Antibody recognition of a ThiS family protein

A tyrosine in a short helix is the landmark of the site considered here, on a ThiS family protein from Methanomassiliicoccales. In the starting model, both chains of an antibody Fv meet at this residue. The structures and effects described below are all computational predictions, and none rests on a binding measurement.

Target sequence: MTKVLFRTYGHPTHLVGGGQMDIEFPGVTVKDLLDELIKTFGDPMRKILYPKDGKFSEMLYVLINGSNMSYLDGLSSRLKDGDVVAVLPITAGG

Starting Fv: VH: EVQLVESGGGLVQPGRSLRLSCAASGFTSSNFVFHWVRQAPGKGLEWVSGILWSVDFEGYADSVKGRFTISRDNAKNSLYLQMNSLRAEDTALYYCAKETPPTLGIKHFDVVWGQGTMVTVSS VL: DIQMTQSPSSVSASVGDRVTITCRATQGIKHALAWYQQKPGKAPKLLIYAASTLQSGVPSRFSGSGSGTDFTLTISSLQPEDFATYYCQQLGSFNGTFGGGTKVEIK

The predicted pose of the binder on its target:
Amino acid sequence: MTKVLFRTYGHPTHLVGGGQMDIEFPGVTVKDLLDELIKTFGDPMRKILYPKDGKFSEMLYVLINGSNMSYLDGLSSRLKDGDVVAVLPITAGG
Amino acid sequence: EVQLVESGGGLVQPGRSLRLSCAASGFTSSNFVFHWVRQAPGKGLEWVSGILWSVDFEGYADSVKGRFTISRDNAKNSLYLQMNSLRAEDTALYYCAKETPPTLGIKHFDVVWGQGTMVTVSS
Amino acid sequence: DIQMTQSPSSVSASVGDRVTITCRATQGIKHALAWYQQKPGKAPKLLIYAASTLQSGVPSRFSGSGSGTDFTLTISSLQPEDFATYYCQQLGSFNGTFGGGTKVEIK
């Protein structure tokens, strides 16, 4: 079990109830964390994270201790106890 | 296509305040990070502050924390830097920059720069 | 904040020379590094991102390498238009700090 502080901004804040929470999950990767979030919060969270089946949103910015996961190993990026994971909307909208 | 125009620079005395503006145009999405980057005369680039365009998430260089405040007005396509308690070492050309960060689906990274606005802090 | 140490601070070189510039980060940033070129009176121009990916329109004589803490920009055969100042920027955190710069001058 890995334990992280999960922070949200924008629309996901409604689902998480205050914009941040400690979350404990089986596994060690960002994907494992996201799977646990979907398990906890259901289909509304799945639609936010994976609006196209099987493909992580092109509209989200994920920071691991301030570092953009796109510069790391993406969804396979490894997490450890005490990490801060922020999910932020980066939306194309006009 | 994307254009950034900084304004609000000038000569000010130490301890005074100044507000910089950056007018942005030519972009069609809110999926960006905006930055202030400064360059003292004859010196290198120094990151000052950044803010997400979509939500209130910002950061500051240690040298300006507590004195400078970045903000945005999405309706006016404008970025601001409120600079309080100015010091001689804040003298620099201040650039506004627009970063397009990569995501898992969009691998492209880009940065568009304005022309800069000069701030001189001198007695 | 992650600090960047860039070296050398300047280099004198001739057209055709190979020029190597290095940056070192105070902590690991994987591949999250950009290189910029700046000519006098102009805003910086992005050359390389993700440590080694050439930006569109940048000549192939520019290359970047490295990961973790140590990064290198190489100009394989210096051209007259390459006399400029070069900066690295770490993108491993939101507070994206720059190296101190390297001025490439004509010998």

Residues are numbered sequentially along each chain, not by an antibody scheme. Antibody residues are marked heavy or light, and the rest belong to the target. The tyrosine, Tyr71, lies in the helix from Met69 to Asp73, which follows a loop from Asn65 to Asn68. Nearby strands present Tyr9, Tyr61, Leu63, Leu88 and Pro89 to the heavy chain. Each design is built on, and compared with, the best so far, called the reference.

The first design, light Lys30Leu + Ala32Trp, ranks worse than the starting Fv. In the reference, these CDR-L1 residues face the helix: light Lys30 lies against Leu72 and forms a salt bridge with Asp73, while light Ala32 rests on Tyr71. The variant cannot be placed reliably on the target. Loss of the charge pair and crowding by the indole are both plausible causes.

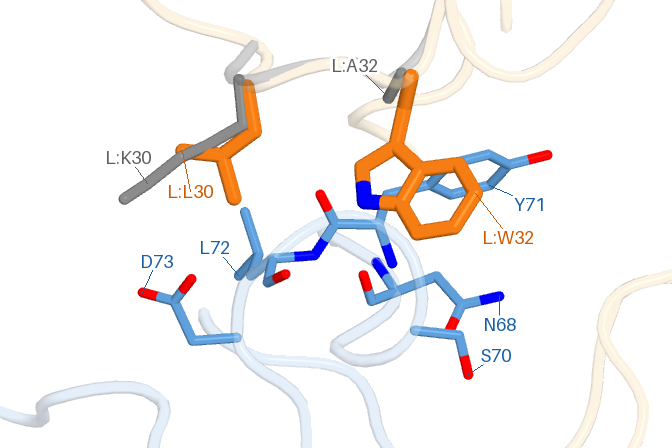
Light Lys30Leu + Ala32Trp is overlaid on the earlier pose near Tyr71, Leu72 and Asp73, with old side chains gray, new ones orange and target residues blue. These views use one predicted model apiece and draw its polar contacts as dashes; the text counts only contacts that most of the models share.

Light Ala32Gly + Ser93Lys is favored by the calculation and becomes the reference. Light Gly32 keeps only marginal contact with Tyr71. In CDR-L3, where light Ser93 merely grazes Gly66 and Ser67, the longer lysine donates a hydrogen bond to the Asn65 backbone. Heavy Ser54 and heavy Leu104 also gain contact with Thr91 and Gly74, respectively. The new bond may explain the gain, although the glycine could contribute.

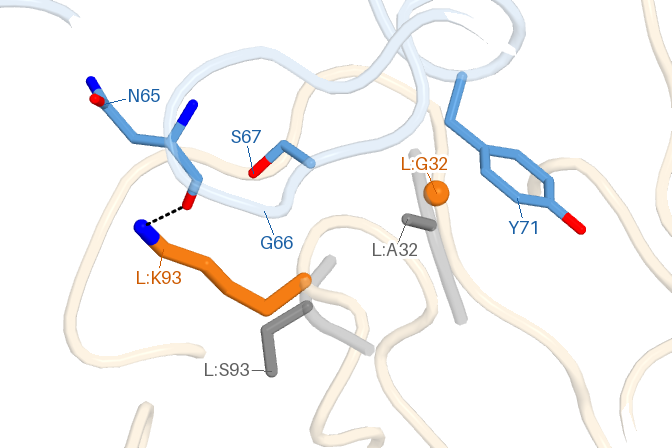
Light Ala32Gly + Ser93Lys is shown with Asn65, Gly66, Ser67 and Tyr71.

Heavy Gly105His, in CDR-H3, leaves the ranking essentially unchanged and is not retained. The glycine scarcely reaches Glu58, whereas the histidine lies against Lys55 and Glu58 and hydrogen bonds to the Phe56 backbone. Heavy Leu52 loses contact with Tyr61, which may offset these additions.

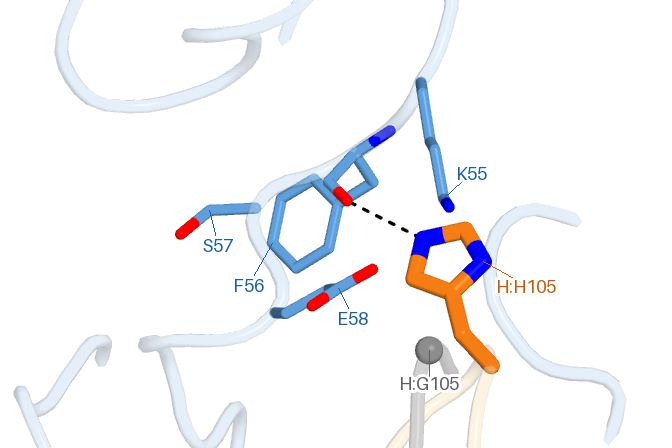
Heavy Gly105His is shown beside the target segment from Lys55 to Glu58.

Heavy Thr103Val + Leu104Thr is predicted to weaken binding, so the reference stands. Heavy Thr103 only skims the target, but heavy Leu104 nestles among Met69, Ser70, Gly74 and Leu75, with its backbone bonded to Ser70. No dependable arrangement emerges for the variant. A short, polar threonine probably fills the leucine's niche poorly, though the valine may share responsibility.

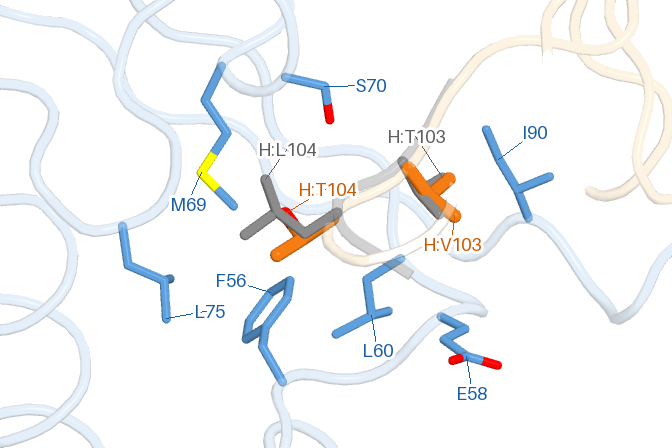
Heavy Thr103Val + Leu104Thr is shown with target residues including Met69, Ser70 and Leu75.

Light Gly92Leu is predicted to strengthen binding and is carried forward. The glycine offers a backbone hydrogen bond to Ser67. The leucine instead lays its side chain against Ser67 and Leu72 and bonds to Asn68, backbone to backbone, while heavy Thr103 gains a backbone bond to Ser70. Here the credit belongs to a single substitution, which appears to link the target's loop and helix by covering nonpolar surface that glycine cannot reach.

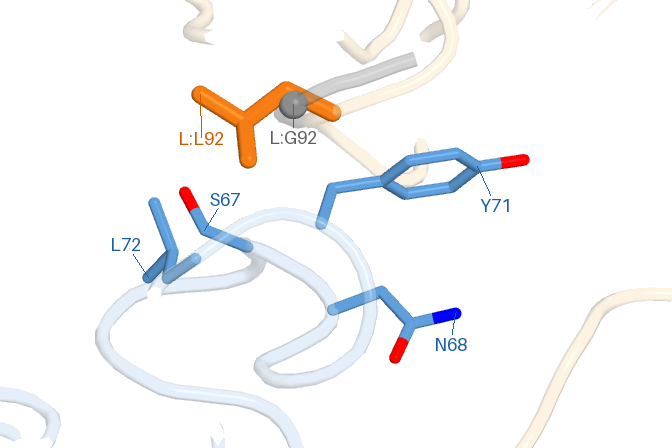
Light Gly92Leu is shown with Ser67, Asn68, Tyr71 and Leu72.

The calculation disfavors heavy Thr103Gly + light Lys93Ser, and the pair is dropped. Heavy Gly103 keeps the backbone bond to Ser70 but gives up contact with Ile90. Light Ser93 loses the lysine's hydrogen bonds to Asn65 and Ser67. Backbone bonds from heavy Pro102 to Asn68 and heavy Leu104 to Ser70 also disappear, although heavy Ile106 now meets the helix. The result fits a useful role for the lysine, but a more flexible CDR-H3 could also account for it.

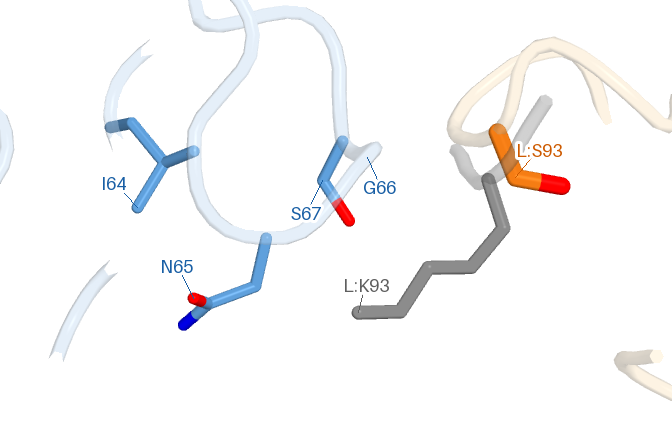
Light Lys93Ser is shown beside the target segment from Ile64 to Ser67.

Heavy Asn31Arg + Pro102Arg ranks better and supplies the next reference. In CDR-H1, heavy Arg31 stays against Ile90 but lacks the asparagine's backbone bond to it. Heavy Arg102 preserves the proline's contacts with Asn68, Ser70 and Tyr71 and adds a backbone bond to Ser70, while heavy Thr103 and heavy Leu104 lose theirs. This reshuffling does not clearly explain the improvement.

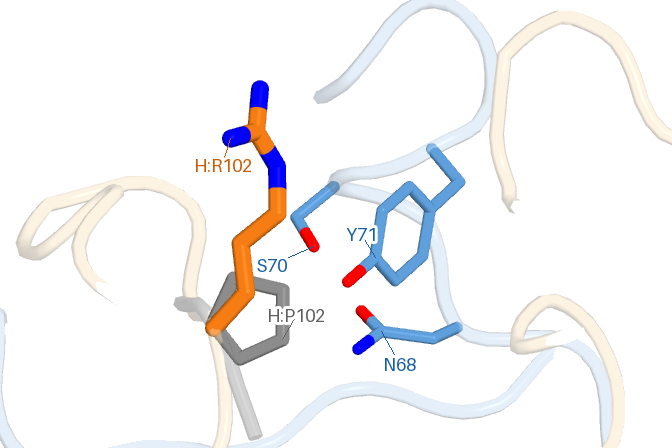
Heavy Pro102Arg is shown with Asn68, Ser70 and Tyr71.

With light Lys30Arg + Leu91Asp, the prediction hardly moves, and the reference is kept. Light Arg30 reproduces the lysine's contact with Leu72 and salt bridge with Asp73. Light Asp91 remains against Tyr71, as the leucine does, and adds a hydrogen bond to it. Light Leu92 also reaches that ring, but heavy Arg102 disengages from Ser70, so gains and losses may cancel.

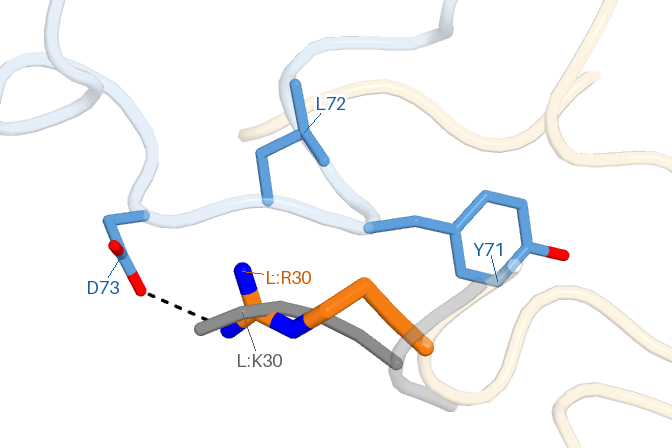
Light Lys30Arg is shown with Tyr71, Leu72 and Asp73.

Light Ile29Leu + Gly32Ser ranks far worse and is discarded. In the reference, light Ile29 has no persistent target contact and light Gly32 only brushes Tyr71. The variant's placement is uncertain, so contacts cannot explain so large a loss. The leucine may alter the internal support of CDR-L1, or the serine may fit badly beside the tyrosine.

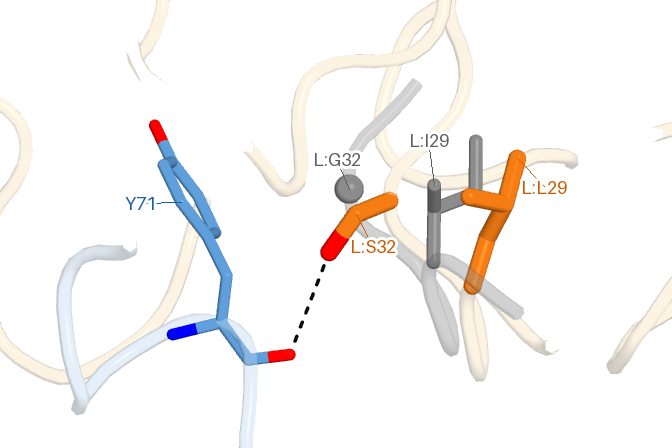
Light Ile29Leu + Gly32Ser is shown with Tyr71.

Heavy Arg102Ile is roughly neutral in the calculation and does not displace the reference. The isoleucine keeps the backbone bond to Asn68 and the contacts with Ser70 and Tyr71, while the backbone bond to Ser70 passes to heavy Leu104. A positive charge therefore seems unnecessary at this position.

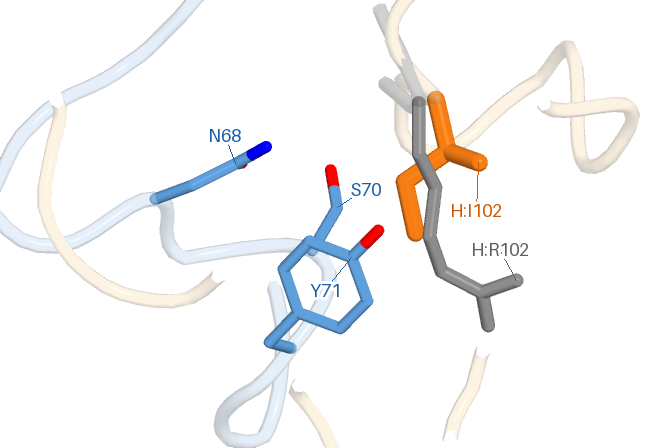
Heavy Arg102Ile is shown with Asn68, Ser70 and Tyr71.

Heavy Arg102Ile + heavy Gly105His + light Lys30Arg is favored, and all three pass into the reference. Heavy Ile102 holds Asn68 and Tyr71 but releases Ser70, which bonds to the backbone of heavy Leu104. Heavy His105 improves on the glycine's faint contact with Glu58 and bonds to the Phe56 backbone, and light Arg30 maintains the Asp73 salt bridge. Some packing is lost elsewhere, including at Tyr61 and Gly74. Each substitution has already appeared in a neutral design, so small benefits may be accumulating, but none can be singled out.

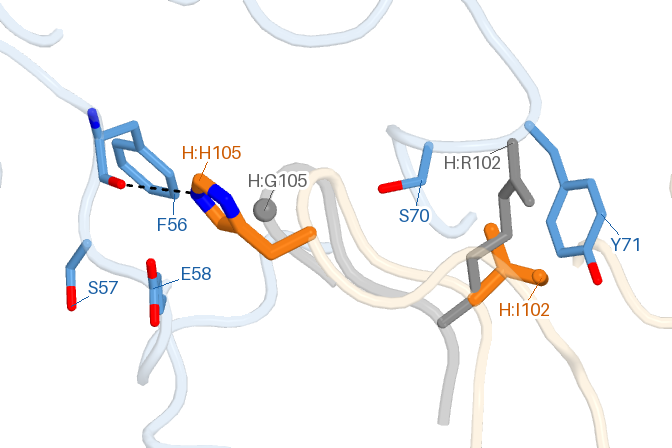
Heavy Arg102Ile + Gly105His is shown with Phe56, Ser57, Glu58, Ser70 and Tyr71.

Weaker binding is predicted for heavy Ser54Thr + heavy Pro101Glu + light Arg30Tyr, which is set aside. Heavy Thr54, in CDR-H2, keeps the bond to the Pro89 backbone and adds packing from Pro89 to Thr91. Heavy Glu101 trades the proline's contact with Ile90 for contact with Tyr61 and a hydrogen bond to Tyr71. Light Tyr30 still meets Leu72 but cannot form a salt bridge with Asp73. That loss, or the cost of partly burying a glutamate, may outweigh the added contacts.

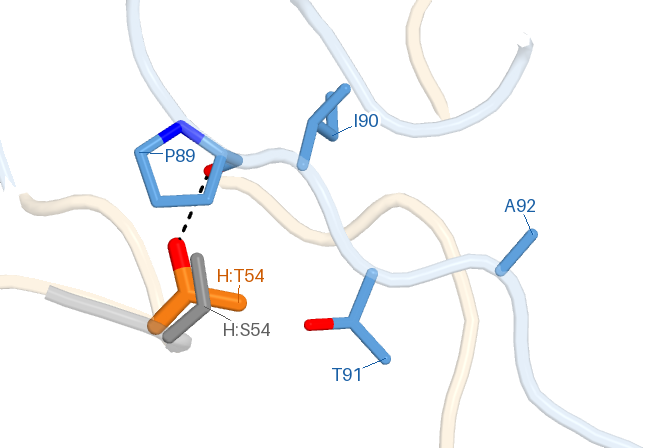
Heavy Ser54Thr is shown beside the target segment from Pro89 to Ala92.

Heavy Ser29Glu + Phe57Leu is disfavored and goes no further. Neither residue at heavy position 29 engages the target steadily. Heavy Phe57 spans Tyr9, Leu63 and Leu88, all of which the smaller leucine hardly reaches. Light Lys93 also loses packing against Gly66 and Ser67, while new heavy chain contacts form at Thr91 and Ala92. Poorer coverage of the hydrophobic strands is the likeliest cause, though it is not isolated.

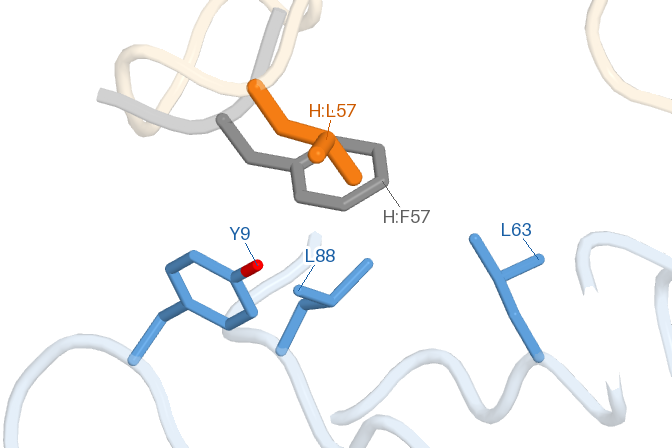
Heavy Phe57Leu is shown with Tyr9, Leu63 and Leu88.

Heavy Phe34Met ranks about level with the reference and is not adopted. Neither side chain makes lasting target contact from this CDR-H1 position, so its influence is presumably indirect. Heavy Ser30 gains contact with Ala92 and heavy Leu52 with Tyr61, while heavy Pro101 leaves Ile90 and heavy Leu104 leaves Met69.

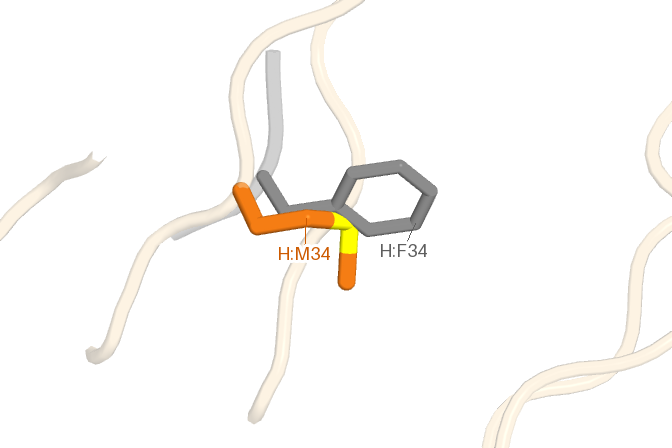
Heavy Phe34Met is shown, with no target residue near enough to draw.

Heavy Leu52Ile + His108Lys makes no appreciable difference to the prediction, and the reference remains. Heavy Ile52 extends the leucine's contact with Leu88 to Tyr61 and Ile90, and heavy Ser54 reaches Ala92. Heavy position 108 has no stable target contact before or after. Broader contact alone evidently does not ensure a better rank.

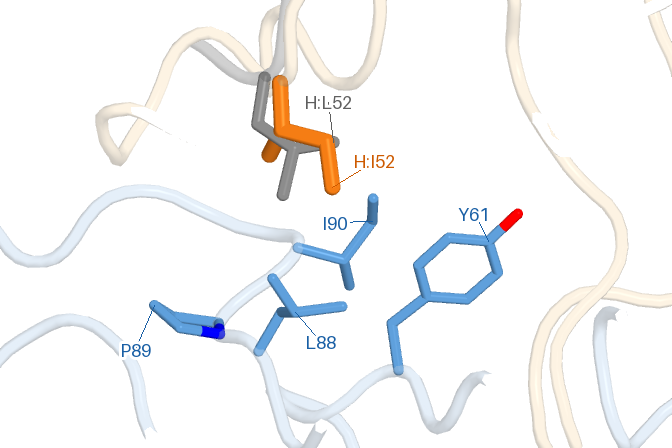
Heavy Leu52Ile is shown with Tyr61, Leu88, Pro89 and Ile90.

The best design overall thus carries heavy Asn31Arg + Pro102Ile + Gly105His and light Lys30Arg + Ala32Gly + Gly92Leu + Ser93Lys. It ranks far better than the starting Fv, and its interface is predicted with confidence.

Final Fv: VH: EVQLVESGGGLVQPGRSLRLSCAASGFTSSRFVFHWVRQAPGKGLEWVSGILWSVDFEGYADSVKGRFTISRDNAKNSLYLQMNSLRAEDTALYYCAKETPITLHIKHFDVVWGQGTMVTVSS VL: DIQMTQSPSSVSASVGDRVTITCRATQGIRHGLAWYQQKPGKAPKLLIYAASTLQSGVPSRFSGSGSGTDFTLTISSLQPEDFATYYCQQLLKFNGTFGGGTKVEIK

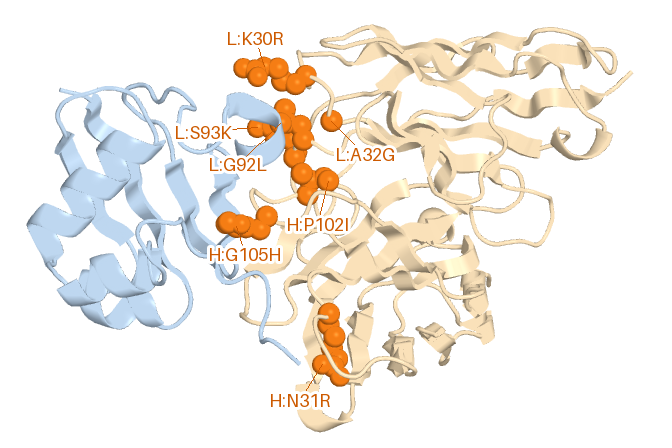
The final complex is shown with the target pale blue, the antibody pale orange and side chains that differ from the start as orange spheres.

The predictions favor a binder that combines hydrophobic coverage with hydrogen bonds to the target's backbone. The clearest evidence is for leucine at light 92, against Ser67 and Leu72. Beside it, a long donor such as light Lys93 reaches Asn65, and the backbone of light Phe94 pairs with Gly66. Tyr71 is surrounded by light His31, light Leu91 and heavy position 102, where isoleucine or arginine serves, while lysine or arginine at light 30 complements Asp73. On the heavy chain, the favored designs keep an aromatic ring at 57 over Tyr9, Leu63 and Leu88, a hydroxyl at 54 for the Pro89 backbone, and leucine at 104 beside Met69 and Leu75. Histidine at heavy 105 reaches the Phe56 backbone but is favored only in combination.

The changes to avoid are less certain, because each comes from a design with several substitutions. The predictions argue against removing the positive charge at light 30, shortening the side chains at heavy 57, heavy 104 or light 93, and, most strongly, altering light Ile29 while enlarging the glycine at light 32 next to Tyr71.